# Fitting a nanobody to a DUF59 domain

A tryptophan sits on one helix of our target, a DUF59 domain-containing protein from a Candidatus Woesearchaeota archaeon. Around it lie acidic side chains, lysines and a methionine.

Target sequence: MISKKELIEIFEDVIDPEINIDIWTMGLIYDYKIEKDRVWIKMTFTTPTCPFGPELIEEIKSKVLNKGLEFCDIDITFEPPWKPSEDLKEMLGIVD

Starting nanobody: EVQLVESGGGVVQPGGSLRLSCVASRIEDGPRPDAWYRQTPGNQRDWLATITRGNNIFYADSVKGRFTVSRDNAKNTVYLQMNSLRPEDTALYYCRDIHYGYWGQGTLVTVSS

This is the structural model for those sequences.
Amino acid sequence: MISKKELIEIFEDVIDPEINIDIWTMGLIYDYKIEKDRVWIKMTFTTPTCPFGPELIEEIKSKVLNKGLEFCDIDITFEPPWKPSEDLKEMLGIVD
Amino acid sequence: EVQLVESGGGVVQPGGSLRLSCVASRIEDGPRPDAWYRQTPGNQRDWLATITRGNNIFYADSVKGRFTVSRDNAKNTVYLQMNSLRPEDTALYYCRDIHYGYWGQGTLVTVSS
């Protein structure tokens, strides 16, 4: 069974290659559930056309399964659509 | 309940230095501080610096070259080294966990002769 801390550390290690910031800080993880031999993850991308989506999904699954879990289920959603947080806007110099 | 606790504030002369610290008081499965802000009376909090877990570091232009953010993962602590302090740096300084949106209570820095 993976701990909440271990799962969050995995998210912090997965870097969005377009922005070069980890997916946890970006707020791409909407929800997760940890069970005995499985993890379910609800997440998004910055856009529906993200060309790196499949690689990011595979990286997350690989890291979770390397912790000894049997299953890692990832649901991609765009509801709600992702928006950068105010913190992220400051970091990236985004002006509305 | 998780709290972020800042320390290291004080009174210093212009040109002086201070190091601020921020630690999460209950860190099991909890938030980790990653950003610094400051606030002067009557104004919104101004972002200063962020250090991500991937060690990407971001600074506001107003402090770049004078302030340095760093992290000690073993202590779950984020630091702000402030050099070449100016009277306009006088403010209440806050740390933050960006993901959960938590704030500390603040530590006061006064730069005056």

Every structure and binding outcome here comes from computer prediction rather than measurement. Numbering runs sequentially along each chain, with no antibody scheme. All replacements are in the binder, and their contact partners belong to the target. Each candidate is made from, and compared with, the best design so far, called the parent.

## p.Thr52Leu + p.Asn56Arg + p.His99Arg

Problem: In CDR2, Thr52 grazes target Asp22 and Met91, and Asn56 hydrogen-bonds to the Asn20 backbone. In CDR3, His99 lies against Trp24 and bonds to its backbone. Do these replacements enhance predicted binding?

Solution: Yes, greatly, and this becomes the parent. Leu52 meets target Thr25, while Arg56 touches Ile15 and forms a salt bridge with Asp22. Arg99 keeps the Trp24 contacts and also reaches the Ile29 backbone. Long, positive hydrogen-bond donors plausibly suit this acidic surface, though no replacement is isolated.

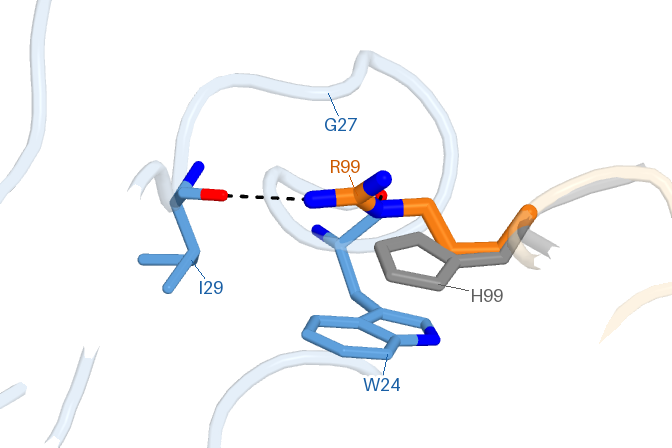
p.His99Arg near target Trp24, Gly27 and Ile29, with the old side chain gray, the new one orange and target residues blue. Dashes in these pictures mark polar contacts in a single prediction; the discussion ignores those that don't recur across predictions.

## p.Asp29Ile + p.Leu52Trp + p.Arg99Ala

Problem: Asp29 in CDR1 brushes target Lys4, Leu52 touches Thr25, and Arg99 holds Trp24 and the Ile29 backbone. Is predicted binding gained or reduced?

Solution: Sharply reduced, with no reliable placement of the binder. Alanine cannot supply arginine's side-chain hydrogen bonds, and tryptophan may crowd position 52.

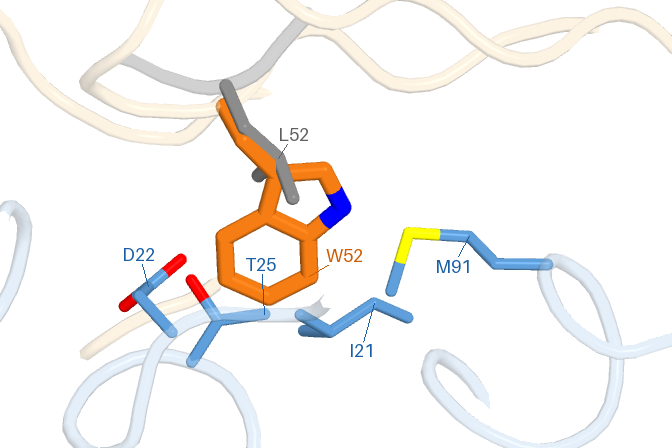
p.Leu52Trp overlaid on the parent's pose, near target Ile21, Asp22, Thr25 and Met91.

## p.Arg56Ile + p.Phe58Ile + p.Arg96Tyr

Problem: Arg56 contacts target Ile15 and Asp22, Phe58 in CDR2 covers Ile21 and Met91, and Arg96 in CDR3 pairs with Asp87. What is the expected binding outcome?

Solution: Probably much diminished binding, and the docking is uncertain. Losing two salt bridges and an aromatic ring together may be too costly.

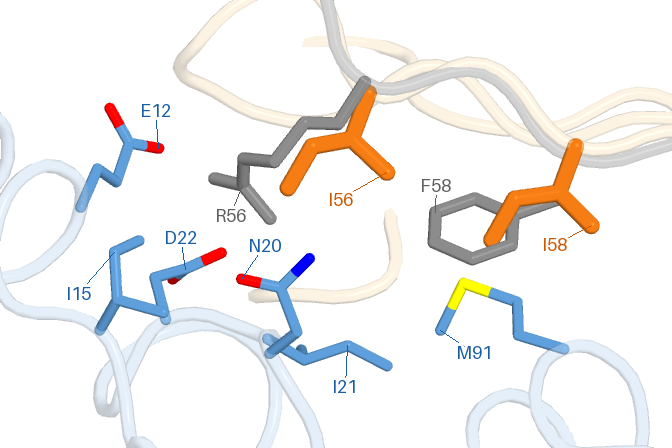
p.Arg56Ile + p.Phe58Ile overlaid on the parent's pose, near target Ile15, Ile21, Asp22 and Met91.

## p.Glu28Asp + p.Asn55Gly + p.Arg56Asn

Problem: Glu28 in CDR1 and Asn55 in CDR2 have no lasting partners, while Arg56 contacts target Ile15 and Asp22. Suppose we swap all three. Is that a predicted upgrade?

Solution: No, more of a wash, so the parent stays. Asp28 skims target Lys5, Gly55 remains free, and Asn56 bonds to the Asn20 backbone. The Asp22 salt bridge appears dispensable, perhaps because that hydrogen bond compensates.

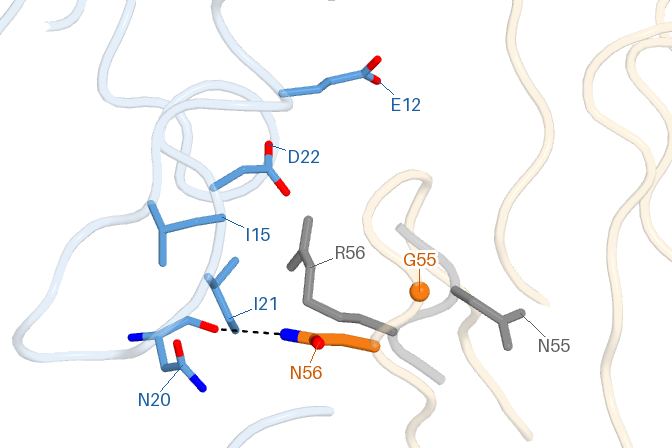
p.Arg56Asn + p.Asn55Gly near target Ile15, Asn20 and Asp22.

## p.Arg32Asp + p.Phe58Leu + p.Ile98Thr

Problem: Arg32 in CDR1 pairs with target Glu12, Phe58 covers Ile21 and Met91, and Ile98 in CDR3 touches Asp87 and Met91. Does this candidate enhance predicted binding?

Solution: No, it greatly reduces it, and the binder shifts. Asp32 only grazes target Lys5, Leu58 keeps just Met91, and Thr98 brushes Trp24. Binder Arg96 also loses Asp87. Charge reversal near Glu12 and thinner hydrophobic packing probably both contribute.

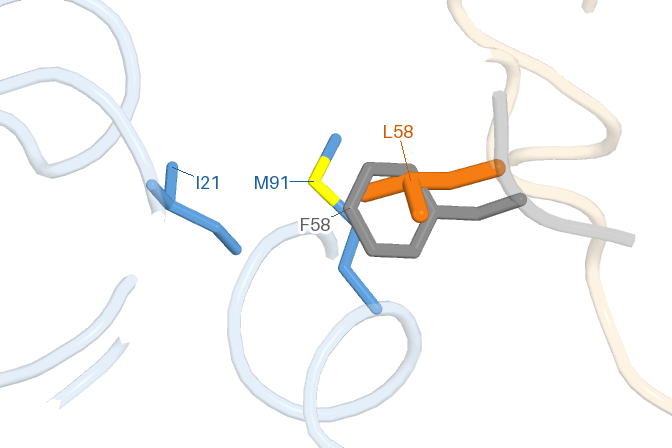
p.Phe58Leu near target Ile21 and Met91.

## p.Leu52Arg + p.Ile98His + p.Tyr100Met

Problem: Leu52 touches target Thr25, Ile98 meets Asp87 and Met91, and Tyr100 in CDR3 rests against Trp24. Is predicted binding gained or reduced?

Solution: Heavily reduced, with no trustworthy pose. Polar groups may fit poorly where leucine and isoleucine pack, even on an acidic target.

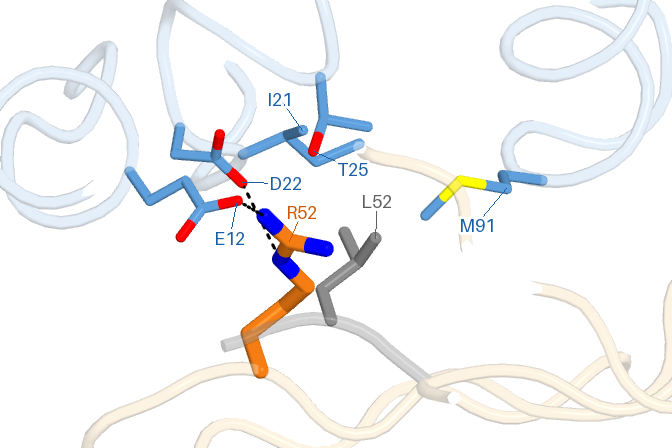
p.Leu52Arg near target Ile21, Asp22, Thr25 and Met91.

## p.Arg53Asn + p.Ile98Val + p.Arg99Lys

Problem: Arg53 in CDR2 spans target Glu9, Glu12 and Asp13. Ile98 meets Asp87 and Met91, and Arg99 holds Trp24 and Ile29. What is the expected binding outcome?

Solution: Probably diminished binding. Asn53 keeps only a hydrogen bond to target Glu12, and Val98 loses Met91. Lys99 still touches Trp24 and pairs with Glu12, but forfeits both backbone bonds. Positive charge alone seems insufficient at 99.

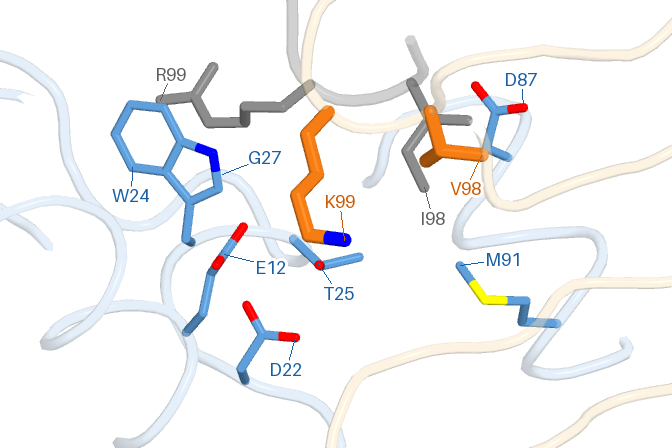
p.Arg99Lys + p.Ile98Val near target Glu12, Trp24, Asp87 and Met91.

## p.Gly54Asn + p.Arg99His + p.Gly101Asp

Problem: Gly54 in CDR2 and Gly101 in CDR3 lack steady partners, while Arg99 bonds to the backbone of target Trp24 and Ile29. Would swapping them be a predicted upgrade?

Solution: No, a large downgrade. His99 touches target Trp24 and bonds to Thr25, but loses the backbone links. Asn54 skims Ile15, and Asp101 finds nothing. Besides those lost links, replacing flexible glycines may strain the loops.

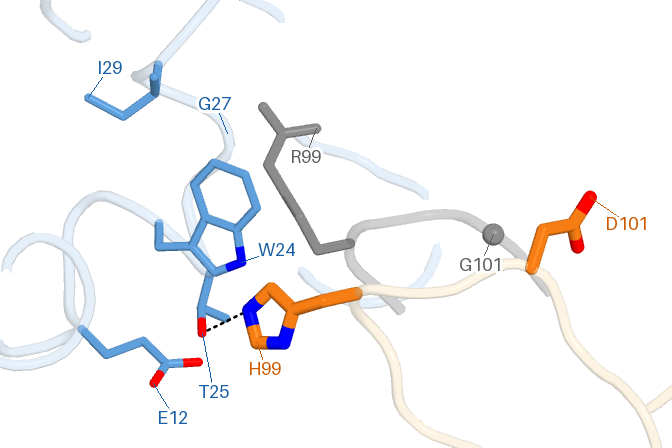
p.Arg99His + p.Gly101Asp near target Trp24, Thr25 and Ile29.

## p.Arg32Lys + p.Phe58Tyr + p.Arg96Asn

Problem: Arg32 pairs with target Glu12, Phe58 covers Ile21 and Met91, and Arg96 pairs with Asp87. Do these replacements enhance predicted binding?

Solution: No, they reduce it substantially. Lys32 and Tyr58 preserve their predecessors' contacts, whereas the short, neutral Asn96 loses target Asp87. That missing salt bridge is the leading suspect.

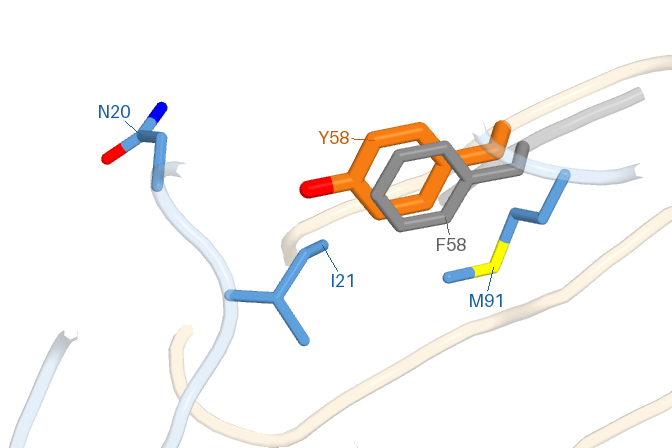
p.Phe58Tyr near target Asn20, Ile21 and Met91.

## p.Pro33Ile + p.Gly54Asn + p.Gly101Asp

Problem: Neither Pro33 in CDR1 nor either glycine makes a sustained target contact. Is predicted binding gained or reduced?

Solution: Greatly reduced, and no convincing complex emerges. Contacts do not explain this; proline and glycine may instead maintain the loop shapes.

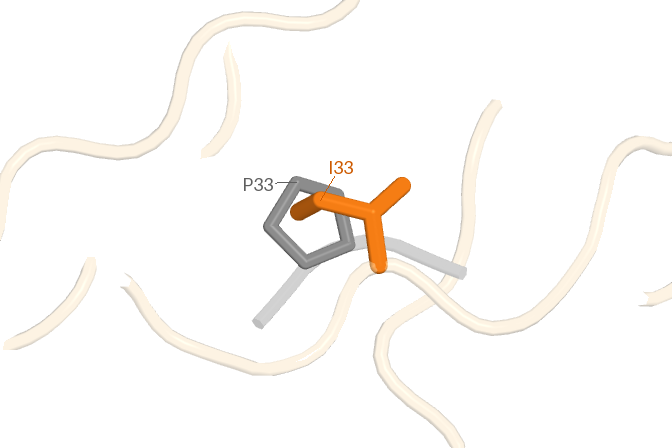
p.Pro33Ile overlaid on the parent's pose, with no target residue close enough to draw.

## p.Arg32Met + p.Leu52Phe + p.Arg56Phe

Problem: Arg32 pairs with target Glu12, Leu52 touches Thr25, and Arg56 contacts Ile15 and Asp22. What is the expected binding outcome?

Solution: Probably far weaker binding, with the placement unresolved. Hydrophobic side chains can neither pair with the acids nor substitute strong hydrogen bonds, and two added rings may crowd CDR2.

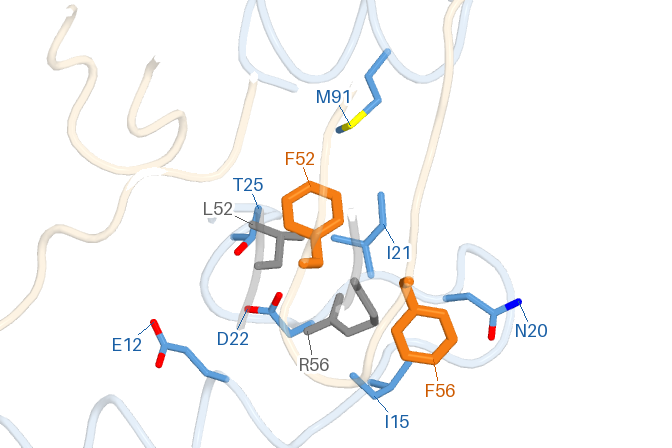
p.Leu52Phe + p.Arg56Phe near target Ile15, Asp22, Thr25 and Met91.

## p.Glu28Asp + p.Gly30Thr + p.Pro31Val

Problem: These three CDR1 residues have no stable target partners. Would swapping them be a predicted upgrade?

Solution: Yes, an upgrade, and this becomes the parent. Asp28 forms a salt bridge with target Lys4, Thr30 nestles against Lys4, Lys5 and Ile8, and Val31 stays free. Since p.Glu28Asp makes no such bridge in its earlier setting, its new neighbours may reshape the loop to reach this helix.

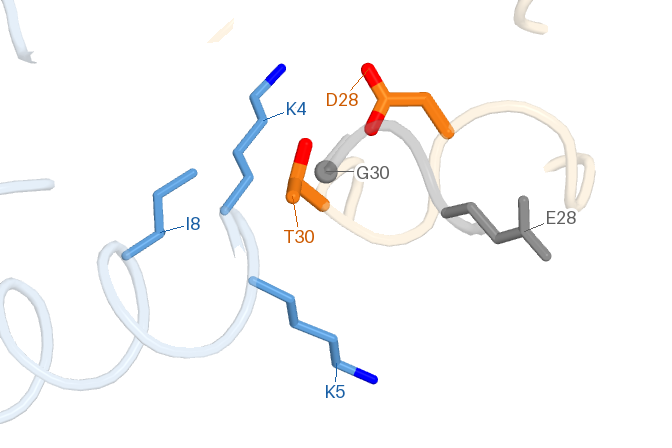
p.Gly30Thr + p.Glu28Asp near target Lys4, Lys5 and Ile8.

## p.Thr30Met + p.Arg96His + p.Ile98Val

Problem: Thr30 touches target Lys4, Lys5 and Ile8, Arg96 pairs with Asp87, and Ile98 meets Asp87 and Met91. Does this candidate enhance predicted binding?

Solution: No, it reduces it. Met30 loses target Ile8, Val98 loses Met91, and His96 offers Asp87 a hydrogen bond in place of a salt bridge. These small losses probably add up.

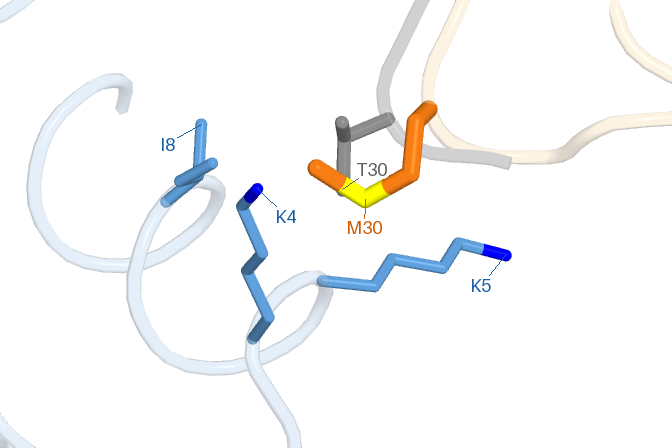
p.Thr30Met near target Lys4, Lys5 and Ile8.

## p.Ile57Glu + p.Arg99His + p.Gly101Asp

Problem: Ile57 in CDR2 and Gly101 have no regular partners, while Arg99 bonds to the backbone of target Trp24 and Ile29. Is predicted binding gained or reduced?

Solution: Strongly reduced. His99 bonds to target Trp24 and touches Thr25, but misses Ile29. Both new acids go unpaired, and binder Ile98 loses Met91. Histidine's shorter reach and added negative charge facing an acidic target are plausible causes.

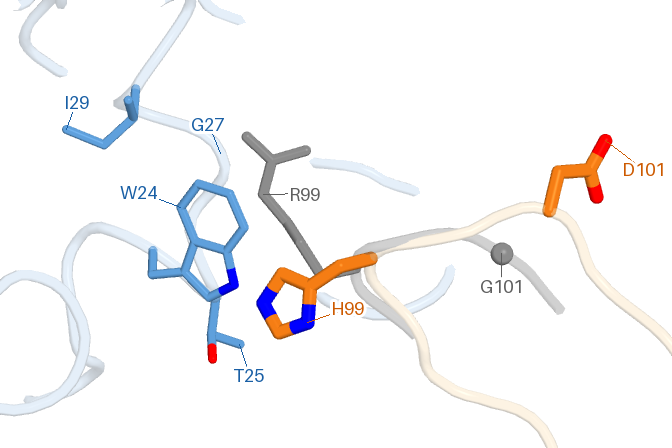
p.Arg99His + p.Gly101Asp near target Trp24, Thr25, Gly27 and Ile29.

## p.Asp28Ser + p.Phe58Arg + p.Arg99Tyr

Problem: Asp28 pairs with target Lys4, Phe58 covers Ile21 and Met91, and Arg99 holds Trp24 and Ile29. What is the expected binding outcome?

Solution: Probably severely diminished binding, without a dependable pose. Serine lacks the charge for Lys4, arginine likely mismatches the hydrophobic patch, and tyrosine has fewer hydrogen-bond donors than the arginine it replaces.

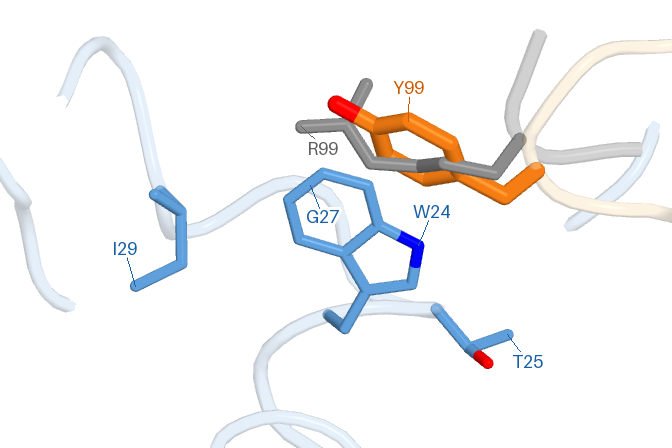
p.Arg99Tyr overlaid on the parent's pose, near target Trp24, Thr25 and Ile29.

## p.Asp29Phe + p.Asp34Val + p.Arg56Asn

Problem: Asp29 lies against target Lys5, Asp34 in CDR1 has no steady partner, and Arg56 pairs with Asp22. Would swapping them be a predicted upgrade?

Solution: No, a large downgrade. Phe29 and Val34 find no partners, and binder Thr30 loses all three of its contacts. Asn56 again bonds to the target's Asn20 backbone. Because that replacement is tolerated earlier, a disturbed CDR1 is the likelier cause.

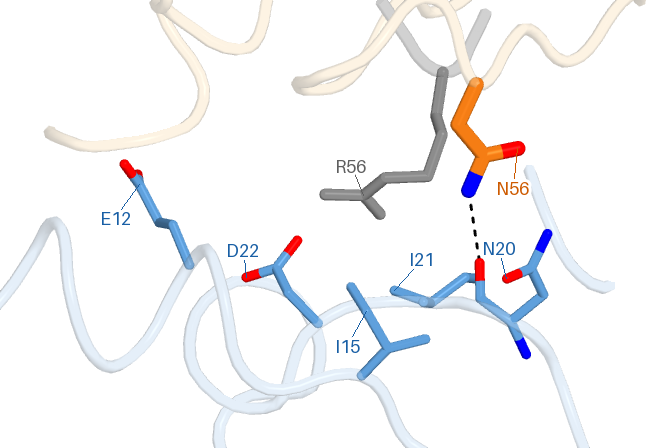
p.Arg56Asn near target Ile15, Asn20 and Asp22.

## p.Asp29Trp + p.Arg53Gln + p.Tyr100Met

Problem: Asp29 touches target Lys5, Arg53 spans Glu9, Glu12 and Asp13, and Tyr100 skims Lys4, Ile8 and Trp24. Do these replacements enhance predicted binding?

Solution: No, they reduce it. Trp29 keeps target Lys5, though binder Thr30 loses it. Gln53 retains only Glu12, and Met100 brushes Trp24. As with asparagine, a neutral residue at 53 probably serves this acidic cluster less well.

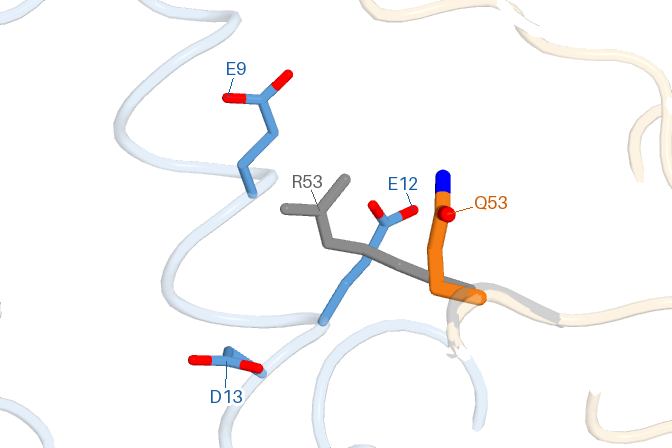
p.Arg53Gln near target Glu9, Glu12 and Asp13.

## What this target wants

The best design carries p.Glu28Asp + p.Gly30Thr + p.Pro31Val + p.Thr52Leu + p.Asn56Arg + p.His99Arg. Its interface is confidently modelled, and its predicted binding far exceeds that of the starting nanobody.

Final sequence: EVQLVESGGGVVQPGGSLRLSCVASRIDDTVRPDAWYRQTPGNQRDWLATILRGNRIFYADSVKGRFTVSRDNAKNTVYLQMNSLRPEDTALYYCRDIRYGYWGQGTLVTVSS

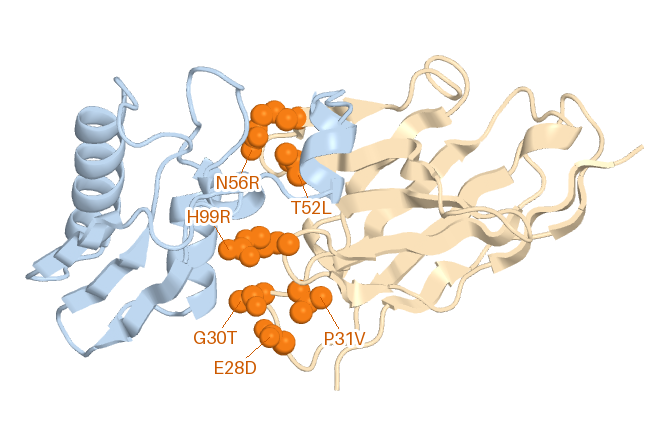
The final complex, with the target pale blue, the binder pale orange and side chains that differ from the start as orange spheres.

The predictions favor positive partners for the target's acids: binder Arg32 for Glu12, Arg53 for Asp13 and Arg96 for Asp87. At 99 they favor arginine, which lies against target Trp24 and reaches the backbone there and at Ile29. Position 56 seems to accept arginine or asparagine.

They also favor hydrophobic packing around target Met91, supplied by binder Phe58 and Ile98 alongside the unchanged Trp47 and Thr50, with a medium-sized Leu52 against target Thr25. At the target's Lys4, Lys5 and Ile8, the preferred CDR1 has aspartates at 28 and 29 and a compact threonine at 30.

Since replacements always come in groups, individual preferences remain inferences. The predictions argue against neutralizing the arginines at 32, 53, 96 and 99, putting bulky residues at 29 or 52, shrinking 58 or 98, and disturbing Pro33, Gly54 or Gly101, which may support the interface without touching the target.